# Designing a nanobody against the ribosomal silencing factor RsfS

Target, RsfS from Bacteroidia: MAIKEKKSETKKLLSKVVSSIQDKKGKDIISIDLSKIDNSITNYFVICSASSTTQADAIYDEIMEKVHVDLNIKPFHREGYENSEWILIDYFDLVVHIFLEDVRNFYKLEDLWADGIIKRYQNVD

Starting nanobody, numbered sequentially along the chain: QVQLVESGGGLVQAGGSLRLSCAASGSISNIIAMGWYRQAPGKQRELVAAIIARRPTMYADSVKGRFTLSRDNAKNTVYLQMNSLKPEDTAVYYCNVVLNDSYWGQGTQVTVSS

All structures and binding outcomes here are computed predictions, not measurements.

## CDR2 and the loops beside it

Q: The nanobody's R55, in CDR2, forms a salt bridge with target D90, hydrogen-bonds to T42 and the F92 backbone, and rests against I41 and F92. Its M58 lies on target L112 and W113. What does R55K+M58Y do?

A: Predicted affinity falls, and no reliable binding pose emerges. Lysine keeps the charge but may not reproduce arginine's hydrogen bonds, or tyrosine may be too bulky.

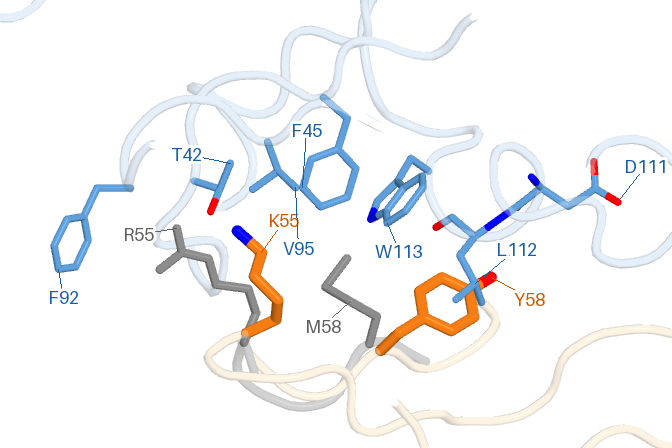
R55K+M58Y laid onto the earlier pose near target T42, F92, L112 and W113, with old side chains gray, new ones orange and target residues blue. Dashes in these pictures mark polar contacts in a single prediction; the text counts only contacts that most of the models share.

Q: I52, also in CDR2, nestles against target L109 and W113. How does I52Y fare?

A: It scores below the starting design and cannot be placed with confidence. This hydrophobic spot may lack room for a ring with a polar tip.

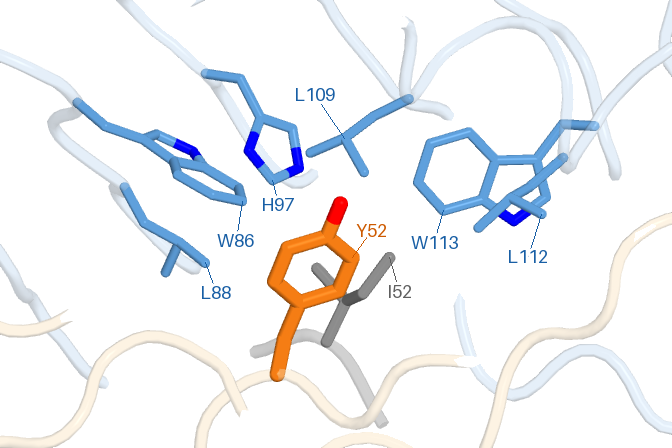
I52Y near target L88, L109 and W113.

Q: I31 in CDR1 grazes target E79, and D101 in CDR3 grazes target N83. What follows from I31V+D101R?

A: Predicted binding is reduced, and the pose is uncertain. Such light contacts do not explain the loss.

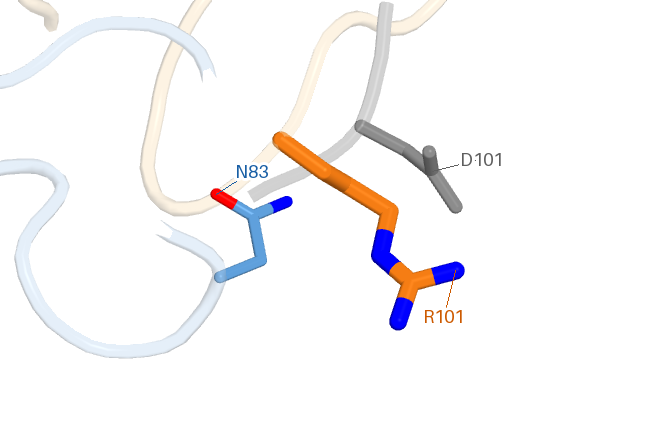
D101R beside target N83.

Q: R54 in CDR2 leans on and hydrogen-bonds to target H77, and pairs its charge with E79. What about R54G?

A: The substitution is computed to be unfavorable, with no dependable pose. Glycine has no side chain to make those contacts and may also loosen the loop.

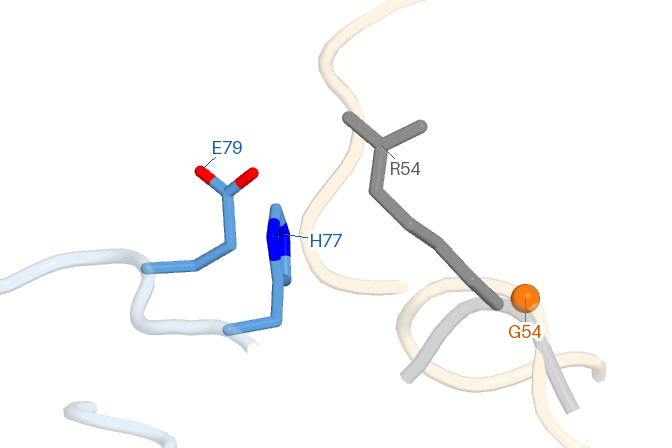
R54G with target H77 and E79.

Q: What does D101R do alone, at that light contact with target N83?

A: Predicted affinity falls, again without a trustworthy pose. This charge reversal is enough to hurt without I31V, though the contacts do not show why.

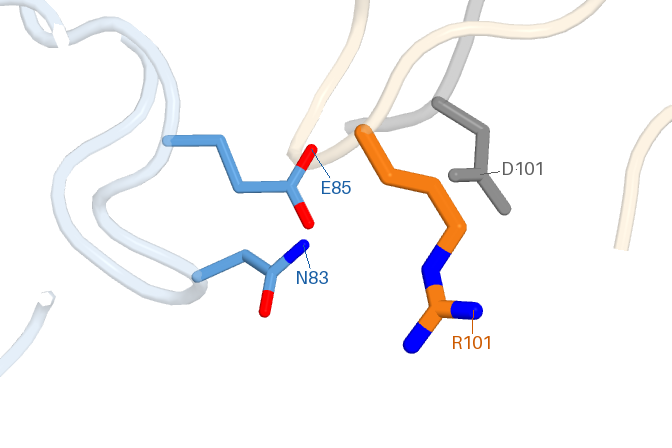
D101R near target N83 and E85.

Q: N30 in CDR1 only brushes target E79. Does N30S matter?

A: Predicted binding is about unchanged, although the pose is uncertain. Trading small polar residues at the rim may cost little. The starting sequence remains the working design.

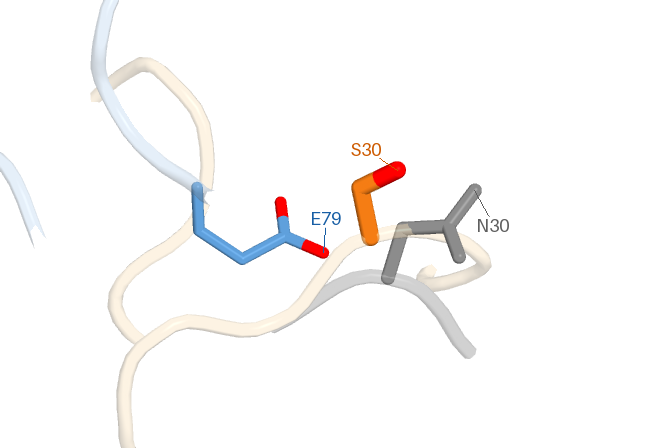
N30S beside target E79.

Q: A53 in CDR2 sits on target L88, and S102 in CDR3 hydrogen-bonds to target Y107. What happens with A53F+S102Y?

A: The pair is predicted to be damaging, and no clear pose is found. Either new ring could crowd a site that suits a small residue.

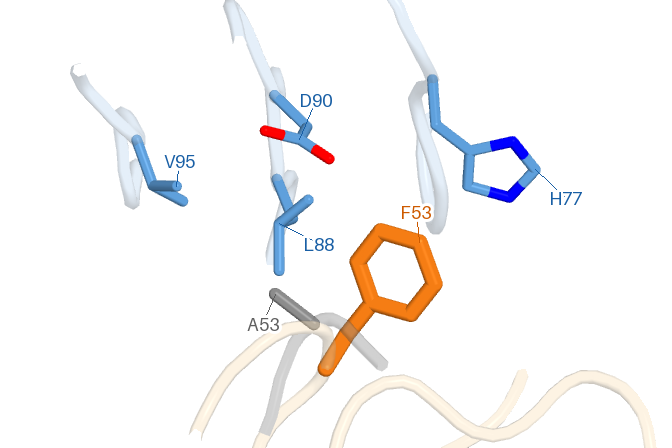
A53F near target H77, L88, D90 and V95.

Q: P56 in CDR2 makes only glancing contact with target I41. How does P56I compare?

A: Predicted affinity rises sharply, and this becomes the working design. I56 settles against target I41, T42 and F45, while the nanobody's I52 gains F45 and its I32 gains L88. R55 trades its hydrogen bond to target T42 for one to the I41 backbone. Isoleucine probably covers hydrophobic surface that proline left open.

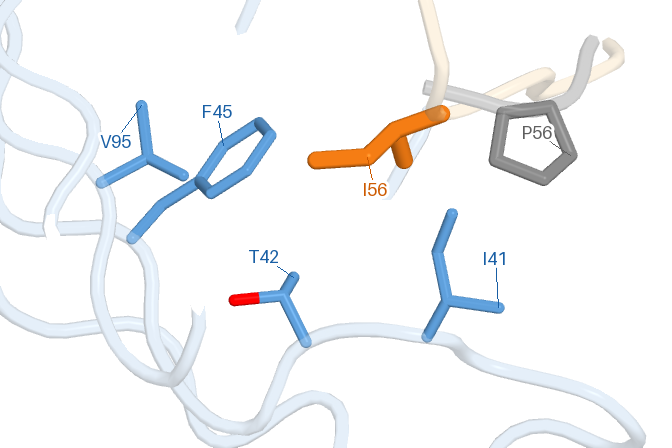
P56I with target I41, T42, F45 and V95.

## CDR1 and CDR3 around target W86 and N83

Q: A33 in CDR1 rests on target W86. N100 in CDR3 hydrogen-bonds to target E82 and, through its backbone, to N83. What does A33L+N100D bring?

A: Predicted binding is improved, and both substitutions join the working design. L33 stays on W86. D100 fits against target G80, E82 and N83 and hydrogen-bonds to the backbone of E82 and N83, despite the nearby negative charges of E79 and E82. Elsewhere, R54 loses its salt bridge to target E79, and R55 returns from I41 to T42. Aspartate's fit to the loop may outweigh the repulsion, but leucine could also account for the gain.

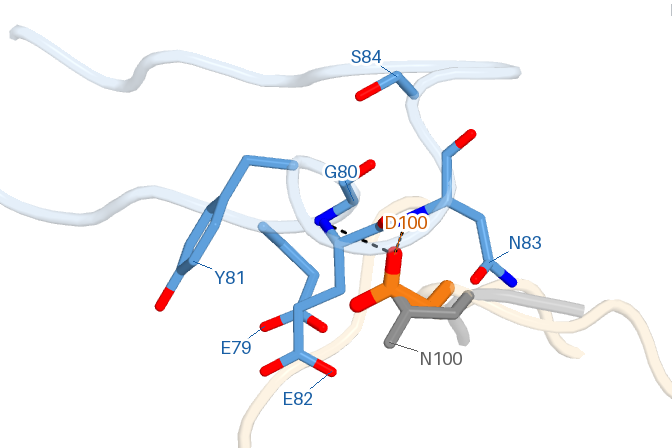
N100D beside the target loop from E79 to S84.

Q: V98 in CDR3 lies against target W86 and Y107, and D100 holds the E82–N83 backbone. What is the effect of V98A+D100A?

A: The variant scores far below the working design. A98 still touches both rings, but A100 keeps only its backbone hydrogen bond to N83, and the nanobody's D101 loses a hydrogen bond to that same residue. A weaker hold on the loop is a likely cause, perhaps with thinner packing at position 98.

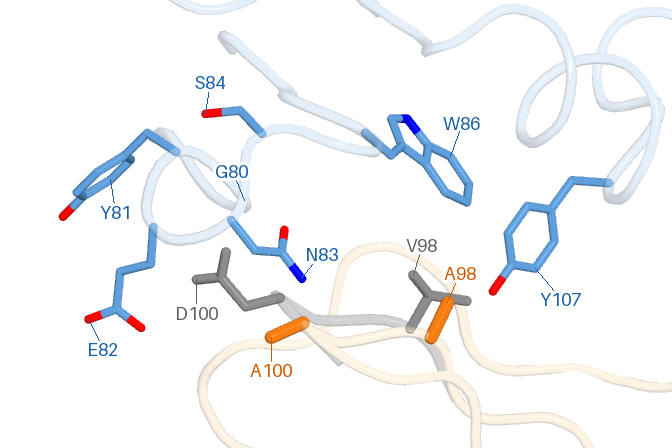
V98A+D100A with target E82, N83, W86 and Y107.

Q: N96, at the base of CDR3, just reaches target Y107. How does N96R do?

A: Predicted affinity falls steeply, and the model finds no convincing pose. A long, charged side chain may not fit beside the target's aromatic residues here.

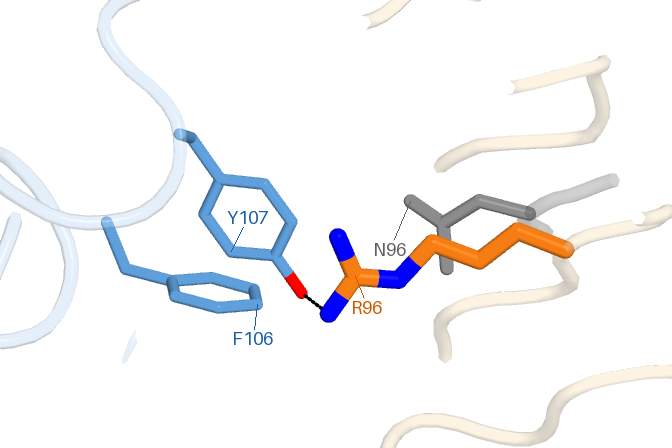
N96R near target F106 and Y107.

Q: I32 in CDR1 contacts target E79, W86 and L88, while D100 lies along G80, E82 and N83. What comes of I32V+D100G?

A: The pair is computed to be strongly unfavorable. V32 keeps the same partners, whereas G100 retains only the backbone bond to N83. That points toward the missing aspartate, although valine may contribute.

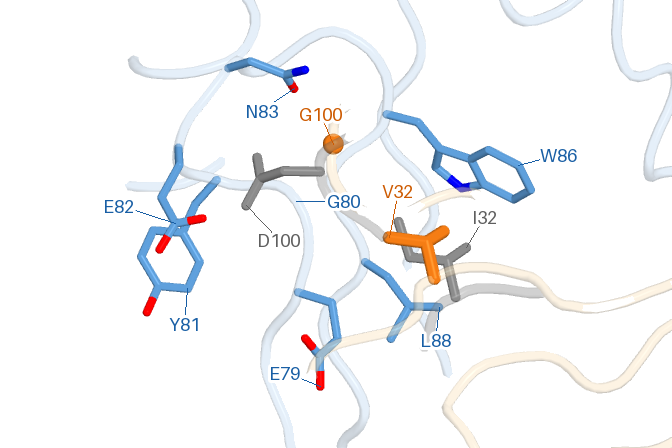
I32V+D100G with target E79, E82, N83, W86 and L88.

## The rim and the CDR loops

Q: I31 in CDR1 skims target E79, and Y59 in CDR2 skims target L112. What does I31R+Y59A do?

A: Predicted binding is reduced. R31 makes no lasting contact with the target, even with acidic E79 nearby, and A59 still grazes L112. These contacts leave the loss unexplained.

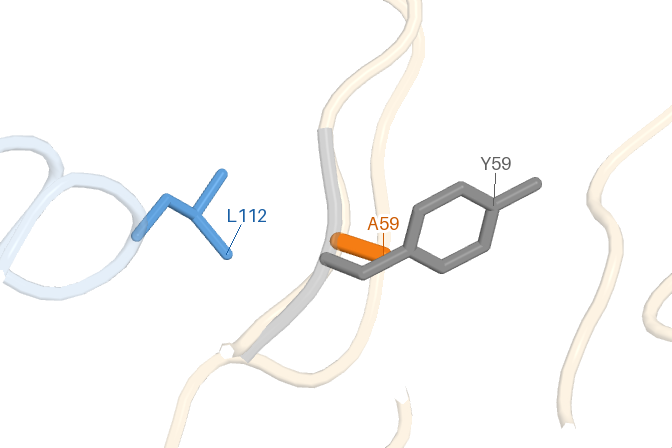
Y59A beside target L112.

Q: R55 bonds to target T42, D90 and F92, and I56 covers target T42 and F45. How does R55Y+I56G fare?

A: It is predicted to be severely damaging, and no reliable pose remains. Removing a salt-bridging charge and a hydrophobic side chain together probably leaves CDR2 poorly anchored.

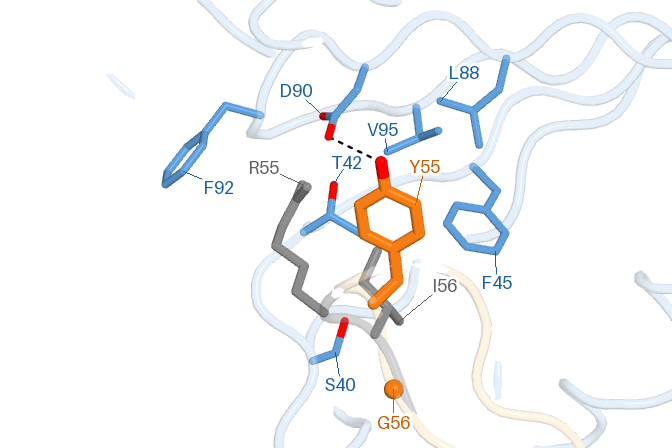
R55Y+I56G with target T42, F45, D90 and F92.

Q: With I56 resting on target T42 and F45, what does I56W change?

A: Predicted affinity falls. W56 spreads over target L34, D38, N43, F45 and V95, but neighboring R55 loses its hydrogen bond to T42. The large ring may disturb the loop's seating, so wider contact need not mean a better fit.

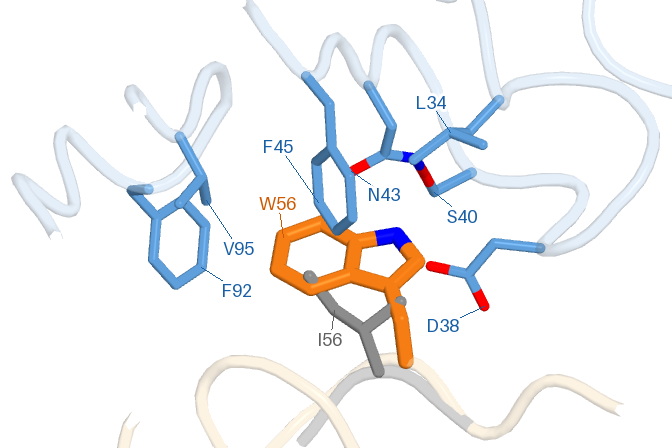
I56W with target L34, D38, N43, F45 and V95.

Q: I32 touches target E79, W86 and L88, and D100 bonds to the backbone of the acidic target loop. What about I32V+D100N?

A: This pair scores far below the working design. V32 now touches only W86, and N100 keeps only its backbone bond to N83. Asparagine removes the repulsion but apparently cannot stand in for aspartate. Since position 100 never changes alone, its role remains an inference.

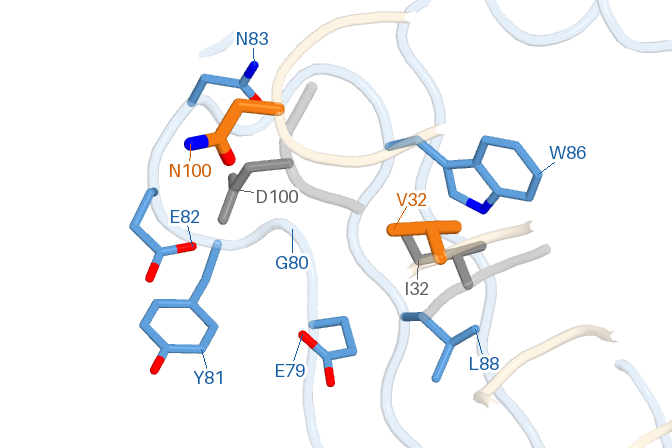
I32V+D100N with target E79, E82, N83, W86 and L88.

Q: What does R55P do alone, replacing the arginine that bonds to target T42, D90 and F92?

A: The substitution is computed to be unfavorable. P55 touches only target I41. The nanobody's M58 also loses target F45, and its K64 loses a salt bridge to target D115. Arginine's polar contacts probably matter, though proline may also reshape the loop.

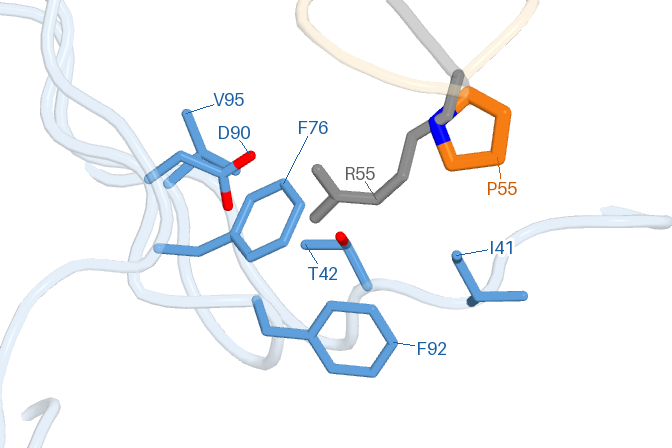
R55P with target I41, T42, D90 and F92.

Q: M58 in CDR2 now lies against target F45, L112 and W113. How does M58A fare?

A: It is predicted to be advantageous and is carried forward. A58 keeps L112 and W113 but gives up F45, while the nanobody's I52 gains target W113 and its A53 gains V95. Target D115 loses both its salt bridge with the nanobody's K64 and its unfavorable closeness to D61. The smaller side chain may let CDR2 settle more snugly.

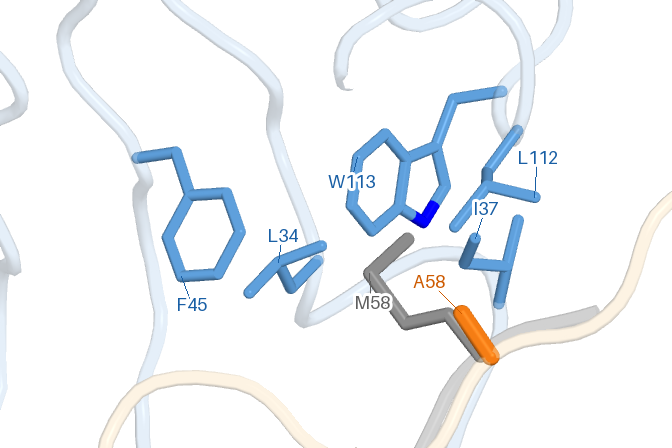
M58A with target F45, L112 and W113.

## The whole interface

The best design carries A33L+P56I+M58A+N100D and scores far above the start, with a confidently modelled interface.

Its sequence: QVQLVESGGGLVQAGGSLRLSCAASGSISNIILMGWYRQAPGKQRELVAAIIARRITAYADSVKGRFTLSRDNAKNTVYLQMNSLKPEDTAVYYCNVVLDDSYWGQGTQVTVSS

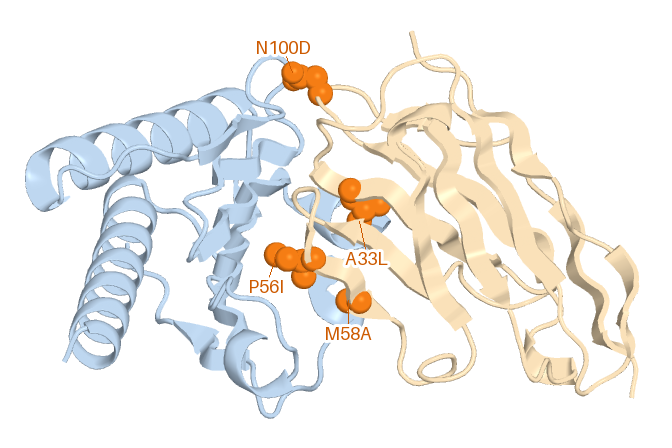
The final complex, with the target pale blue, the nanobody pale orange and the side chains changed from the start as orange spheres.

The predictions favor a CDR2 that fits the target's hydrophobic surface without crowding it. That means isoleucine at 56 over target T42 and F45, isoleucine at 52 against F45, L109 and W113, and a small residue at 58. Arginine is preferred at 55, where it bonds to target T42, D90 and F92.

Around target W86, the favored design uses aliphatic side chains at 32, 33 and 98. Aspartate at 100 appears to suit the E82–N83 backbone despite the acidic surroundings, though the evidence comes from paired substitutions. The nanobody's framework residues Y37, R45 and W104 meet target F106 and Y107 and were never varied.

The predictions argue against large aromatics at nanobody positions 52 and 56, arginine at 96 or 101, glycine at 54 and proline at 55.